A protein surface that mixes exposed hydrocarbon with charge poses two problems at once: a binder must cover the nonpolar side chains while leaving the charged ones with water or a partner. The site considered here, on the peptide maturation system acyl carrier-related protein of Ruminiclostridium, was of this kind, a largely helical face on which leucines and aromatic rings lay alongside arginine and lysine.

The target sequence was: MDNLVSDNIKEGLLNIFNQRFNIDFTKWDKDYYTKNLLGEDIQLSARDLLYIYFDVKSQFNITIPQEEIANGKFSTFGGIFEIVLSQIKLRKIS

The starting binder, a nanobody of 117 residues, was: QLQLVESGGGLVQAGGSMRLSCAASGSISGYIMGWHRQAPGKQRELVAAIDDDLPLYDDSVKGRFTISRDNTKNTVYLQMNSLKVEDTAVYYCARIDLSGGRATFYWGQGTQVTVSS

In silico complex, binder last:
């Protein structure tokens, strides 16, 4: 169950980056989870993160808390994954 | 010191319309501007943003809300149509500064929108 949920989240996020930016992280070293999306390796713009924000909310039908944005989690693939996972778990409990 | 002052909120019946305005004390040209809302018992969330002339919307408001800006008046607008009870919230105008992977928000004081059934 948790592995299937995690795999679905990862696949959905990979699709967002592929569709929006033509980035296929499956061809990258495994360290892409921790790379800064605005950094020199990925070079997305701050505006690109705004598009991802709305895509993630839509794809997963979740709310993204303001503090998750303010604390910098939204600047890495892994951080976005953690936000989505935690919000899906909160939705199941409520 | 940038100041943002929202206006236009109030009580409206479901299905109705309302227009919010946000007057800035300085230039908004070249900045991303947004409207957030905070419903009772929930966290503040961004529901609309505008990057130059490109608007972005949360699915919950897409097709019903329209964000726009008038840079000559340093004003941002939110036209809200087909209002629902779940749209009830305090609405905040914000300038959104994105740098270094961090978001800094410059908030207005908020304006209450109450949608009655």
């Amino acid at each position: 169950m948790d592995n299937l949920v995690s795999d679905n989240i990862k696949e959905g996020l990979l699709n967002i980056f592929n569709q929006r930016f033509n980035i296929d992280f499956t061809k990258w070293d495994k360290d892409y989870y921790t790379k800064n999306l605005l950094g020199e390796d990925i070079q997305l713009s701050a505006r690109d993160l705004l598009y991802i924000y709305f895509d993630v909310k839509s794809q997963f039908n979740i709310t993204i808390p303001q503090e998750e944005i303010a604390n910098g989690k939204f600047s890495t693939f892994g951080g976005i994954f953690e936000i989505v996972l935690s919000q899906i778990k909160l939705r199941k409990i409520s | 010191q940038l100041q943002l002052v929202e206006s236009g909120g109030g009580l409206v019946q479901a299905g109705g319309s309302m227009r919010l305005s946000c007057a800035a004390s300085g230039s908004i040209s070249g900045y991303i501007m947004g409207w957030h809302r905070q419903a009772p018992g929930k966290q503040r969330e961004l529901v609309a943003a505008i990057d130059d002339d490109l608007p972005l919307y949360d699915d919950s408001v897409k097709g019903r809300f329209t964000i726009s800006r008038d840079n000559t008046k340093n004003t941002v607008y939110l036209q809200m149509n087909s209002l629902k009870v779940e749209d009830t919230a305090v609405y905040y105008c914000a300038r959104i500064d994105l740098s270094g992977g961090r978001a800094t928000f410059y908030w207005g004081q908020g304006t209450q929108v109450t949608v009655s059934s």

All structures and binding outcomes were predicted from models of the complex, and none was measured. Residues are numbered sequentially along each chain rather than by an antibody convention, and belong to the binder unless assigned to the target.

At the outset, CDR2 lay against target L50, Y51 and F54, acidic residues paired with target R47 and K57, and CDR3 reached target A46, Q66 and I69. Each mutant was made from the working design, meaning the best design up to that point.

## Mutant 1: L56W+G100Y

Should L56W+G100Y be adopted, the prediction ran, the target would be held more weakly. L56 had rested against target L50, Y51 and F54, while G100 had only grazed target L38. The mutant could not be placed reliably on the target. Either new ring may have crowded the interface, but their effects could not be separated.

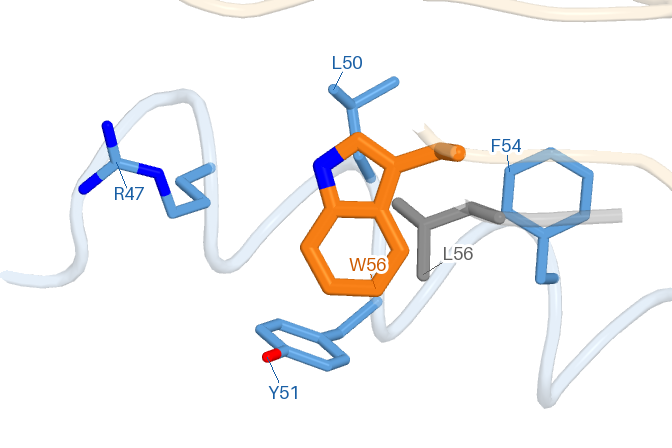
L56W is shown with target R47, L50, Y51 and F54, with the old side chain in gray, the new one in orange and target residues in blue. Throughout, dashed lines are the polar contacts of just the one model drawn; some don't hold up in repeat predictions, and the text doesn't count them.

## Mutant 2: D51S+F105D

Engineered into the working design, D51S+F105D loosened predicted binding. D51 had formed a salt bridge with target R47, and F105 had lain against target Q66 and I69. The pair thus removed a charge from CDR2 and a ring from CDR3, and no dependable binding geometry emerged to show which mattered.

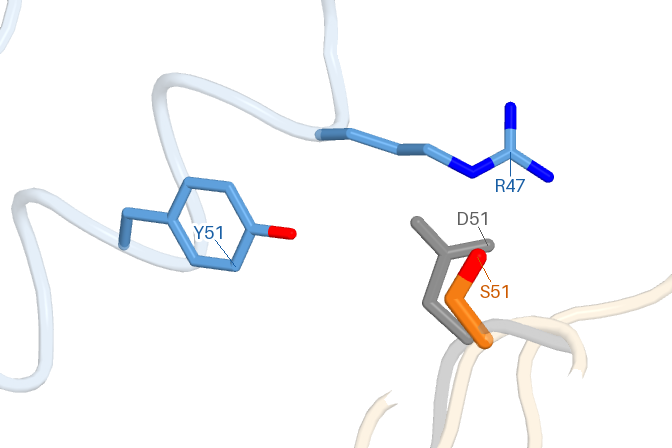
D51S is overlaid on the earlier design's pose, beside target R47 and Y51.

## Mutant 3: D51E+S99G+T104D+F105D

Weaker binding was computed for D51E+S99G+T104D+F105D. Glutamate kept the charge that had faced target R47, and neither S99 nor T104 had made a lasting contact. The mutant's placement was uncertain, but suspicion fell on F105D, which it shared with the previous mutant.

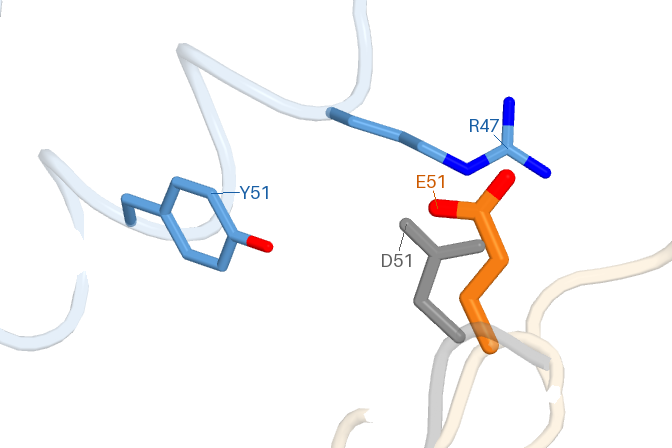
D51E is superimposed on the earlier design's pose, with target R47 and Y51.

## Mutant 4: G30R+A49L+L98D+F105V

With G30R+A49L+L98D+F105V, the predicted affinity fell sharply. No well-defined complex resulted, and each substitution offered a possible cause. G30R introduced a positive charge near target R47, A49L enlarged a side chain already touching target L50, L98D put a carboxylate where leucine had met target A46, and F105V shrank the group covering target Q66 and I69.

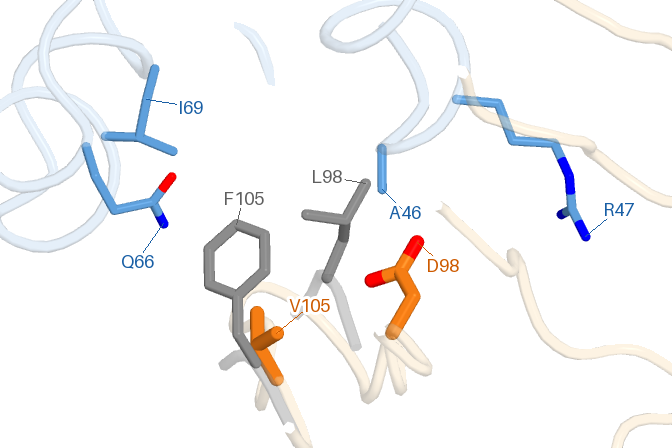
L98D and F105V are laid onto the earlier design's pose, with target A46, R47, Q66 and I69.

## Mutant 5: L56Y

L56Y gave essentially no change in predicted binding. Tyrosine lay against target L50, Y51 and F54 as leucine had, although the binder's nearby L54 lost its contact with target Y51. This CDR2 position apparently had room for a ring but gained nothing from it, and leucine was retained.

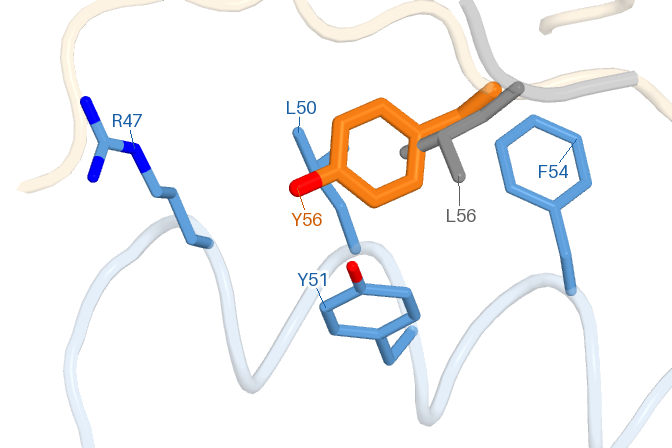
L56Y is shown among target R47, L50, Y51 and F54.

## Mutant 6: F105D

In the event of F105D alone, affinity was expected to decrease greatly. Without the phenyl ring against target Q66 and I69, the binder had no reliable modelled orientation. A carboxylate is costly to strip of water and offers little to an isoleucine, which probably explained the loss. This substitution could have sufficed to impair mutants 2 and 3, though the contacts did not explain why those suffered less.

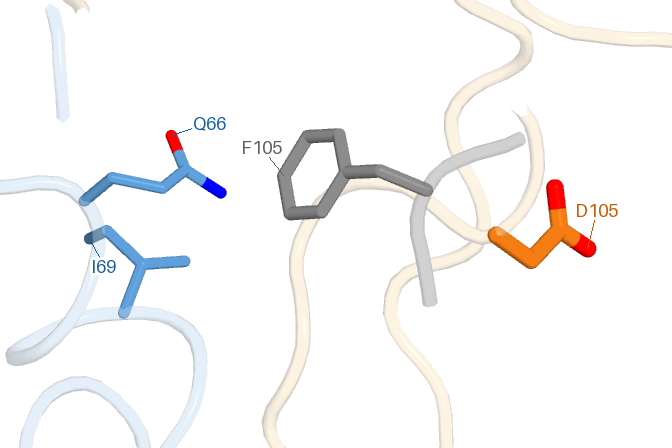
F105D is overlaid on the earlier design's pose, next to target Q66 and I69.

## Mutant 7: Y57M+F105Q

Were Y57M+F105Q adopted, the target was predicted to be held far more weakly. Y57 had only brushed target F54, so the loss of the F105 ring from target Q66 and I69 was the likelier cause. If so, a neutral polar side chain was also a poor replacement, although the second substitution and an unsettled complex left this unproven.

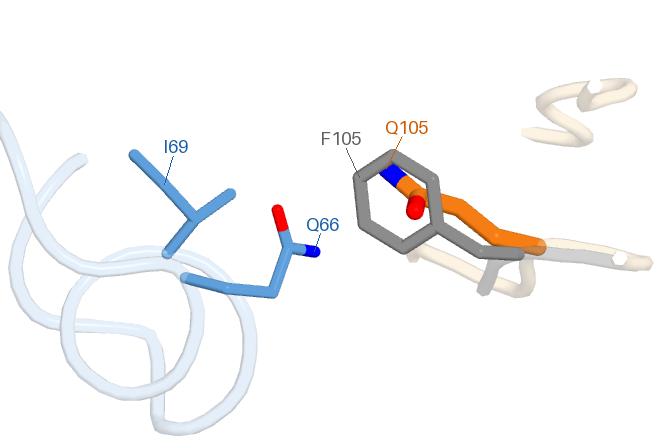
F105Q is superimposed on the earlier design's pose, with target Q66 and I69.

## Mutant 8: A49M+L98I+G101L+F105H

Built into the working design, A49M+L98I+G101L+F105H greatly loosened modelled binding. Bulk was added at A49, against target L50, and at G101, which had skimmed target L38, G72 and S75. L98I moved a branch point beside target A46, and F105H offered target Q66 and I69 a smaller, more polar ring. The new contacts could not be trusted, and no single substitution could be blamed.

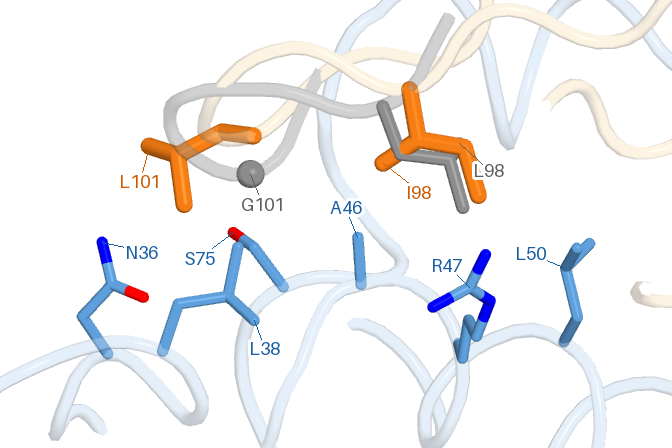
G101L and L98I are shown with target N36, L38, A46, R47, L50 and S75.

## Mutant 9: D58Y

The computed result for D58Y was weaker binding. D58 in CDR2 had touched target F54 and formed a salt bridge with target K57. Tyrosine might in principle have stacked on the phenylalanine, but no convincing arrangement was found. The lost charge, the added bulk or both may have been responsible. The starting sequence remained the working design.

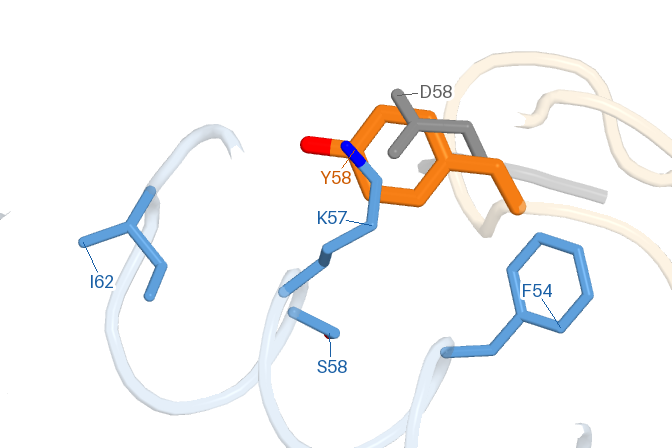
D58Y is shown with target F54, K57, S58 and I62.

## Mutant 10: A103W

With A103W, the predicted affinity rose. Alanine in this CDR3 position had scarcely reached target I69 and A70, whereas tryptophan settled against target L49, L50, Y53 and I69. Elsewhere, L54 gained a contact with target R47. The broad indole ring probably buried a hydrophobic patch that a methyl group had left uncovered. This mutant became the working design.

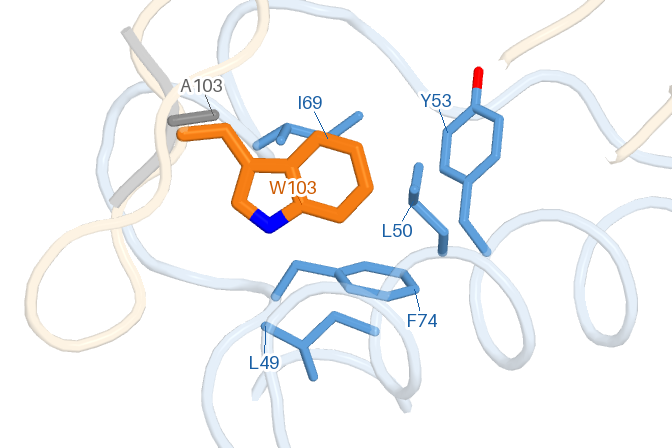
A103W is shown with target L49, L50, Y53, I69 and F74.

## Mutant 11: P55T+D97N+R102G+T104S

P55T+D97N+R102G+T104S made a better predicted binder. Positions 55, 97 and 104 had no persistent target contact before or after, and R102G gave up a hydrogen bond to the backbone of target N71 for a glancing touch on target S75. The gains lay elsewhere: D51 made a backbone hydrogen bond to target R47, while D58 and D59 pressed against target K57 and S58, respectively.

A glycine next to W103 may have let the loop settle, but the contacts at the substituted positions did not explain the improvement. All four substitutions were carried forward.

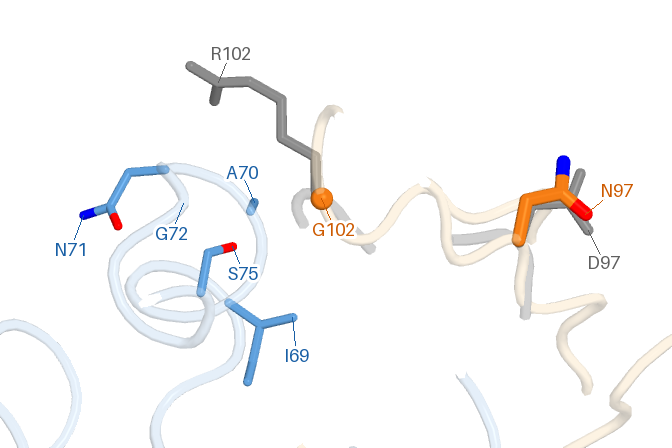
R102G and D97N are shown with target I69, A70, N71, G72 and S75.

## Mutant 12: I32L+D52E+Y57H+D58L

Given I32L+D52E+Y57H+D58L, affinity was expected to decrease. L58 still lay against target F54 and K57 but could form no salt bridge, and L32 kept target L50 while losing target A46. Positions 52 and 57 made marginal contact at most. D51 lost its backbone hydrogen bond to target R47, although D53 gained a salt bridge to that arginine and W103 a main-chain hydrogen bond with target I69. Together with D58Y, the result suggested that the charge at position 58 was useful.

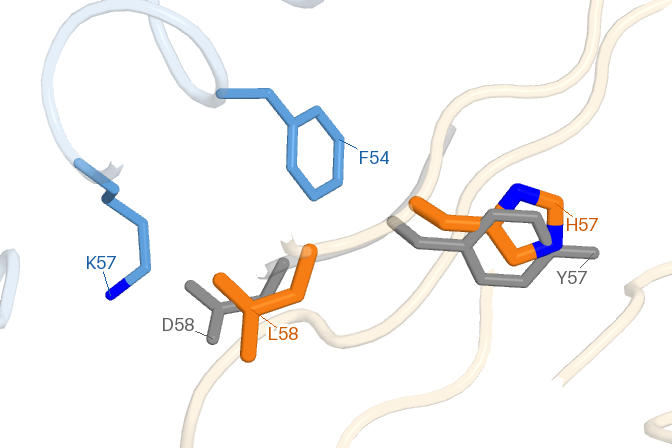
D58L and Y57H are shown with target F54 and K57.

## Mutant 13: F105G

Should F105G be adopted, the models indicated, the target would be held much more weakly. Glycine removed the side chain that met target Q66 and I69, and the complex lost definition even with W103 present. Since no charge was introduced, the missing ring was the simplest explanation, though greater backbone freedom may have contributed.

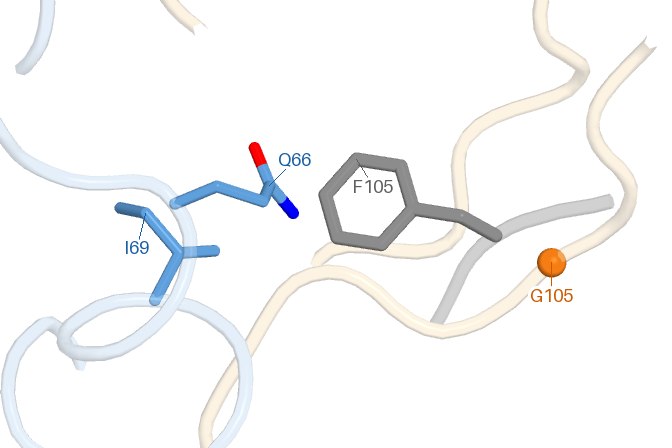
F105G is laid onto the earlier design's pose, beside target Q66 and I69.

## Mutant 14: Y31K+D51V

Introduced into the working design, Y31K+D51V tightened predicted binding. Position 31 in CDR1 made no stable contact in either form. V51 only grazed target R47 and L50, surrendering the aspartate's salt bridge and backbone hydrogen bond, and D58 lost its packing against target K57. In exchange, Q43 and L46 gained backbone-mediated hydrogen bonds with target Q66 and K57, respectively, and L98 reached target L50.

D53 paired with target R47 in this complex, which may have made D51 dispensable. Neither substitution was tested alone, and both entered the working design.

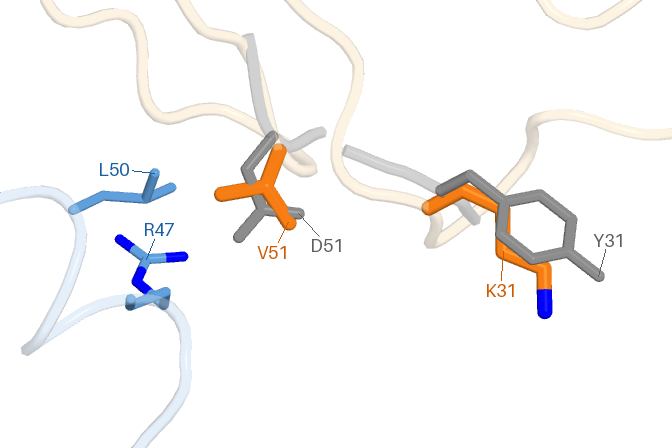
D51V and Y31K are shown with target R47 and L50.

## Mutant 15: D53R+F105Y

Weaker binding was computed for D53R+F105Y. D53R abolished the salt bridge with target R47, replacing the arginine's partner with a like charge. Y105 touched and hydrogen-bonded to target Q66 but left target I69, while W103 lost its contact with target L50 and its hydrogen bond to the backbone of target F74. Either the charge reversal or a disturbance of CDR3 by the added hydroxyl could have accounted for the decline.

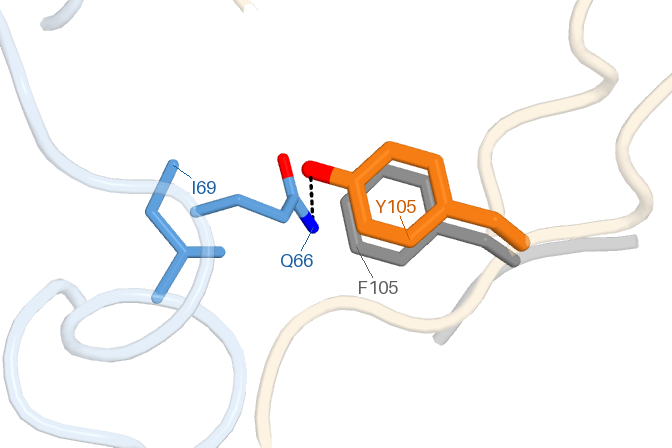
F105Y is shown with target Q66 and I69.

## Mutant 16: L54A+Y57M

With L54A+Y57M, the modelled affinity fell. L54 had covered target R47 and Y51, which alanine hardly reached, while position 57 stayed at the fringe of target F54. Q43 lost its hydrogen bonds to the backbone of target Q66 and E67, and L98 left target L50. New contacts from V51 to target R47 and from the W103 backbone to target I69 apparently did not compensate. The shortened leucine was the more plausible cause, though it was not isolated.

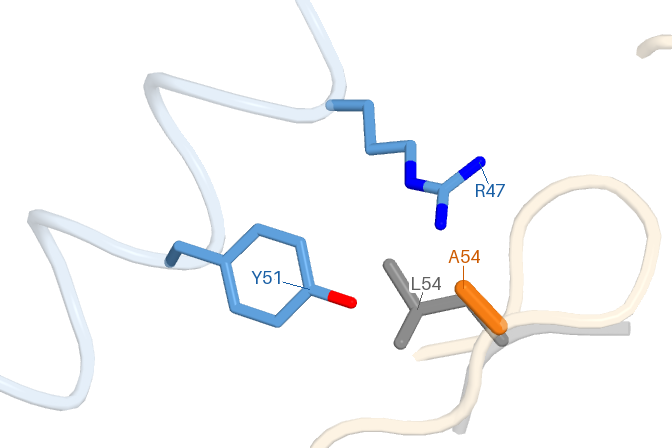
L54A is shown with target R47 and Y51.

## The final design and the demands of the site

The best design was mutant 14, which carried Y31K+D51V+P55T+D97N+R102G+A103W+T104S and was predicted to bind far better than the starting nanobody.

Its sequence was: QLQLVESGGGLVQAGGSMRLSCAASGSISGKIMGWHRQAPGKQRELVAAIVDDLTLYDDSVKGRFTISRDNTKNTVYLQMNSLKVEDTAVYYCARINLSGGGWSFYWGQGTQVTVSS

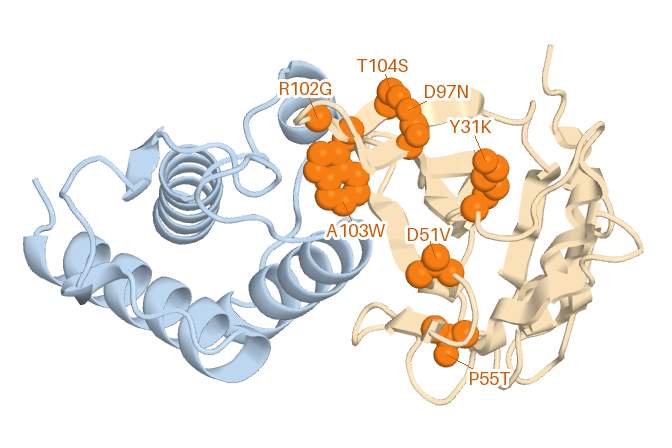
The whole final complex is shown with the target in pale blue, the binder in pale orange and the side chains that differ from the start as orange spheres.

The predictions favored two aromatic anchors in CDR3: tryptophan at 103, against target L49, L50, Y53, I69 and F74, and phenylalanine at 105, against target Q66 and I69. Nonpolar side chains at 32, 49, 54, 56 and 98 extended the cover around target L50, Y51 and F54, with tyrosine tolerated at 56. The favored design met the target's charges with acids, D53 for target R47 and both E45 and D58 for target K57. Framework residues Q43, L46, D59 and W107 added hydrogen bonds or packing, although, like E45, they were never varied.

The clearest thing to avoid was replacing F105, since every mutant that did so was predicted to bind less well. The models also disfavored trading the acid at 58 for a larger neutral side chain. On the less certain evidence of combined substitutions, they argued against bulk at 49, a positive charge at 53, a short side chain at 54 and tryptophan at 56.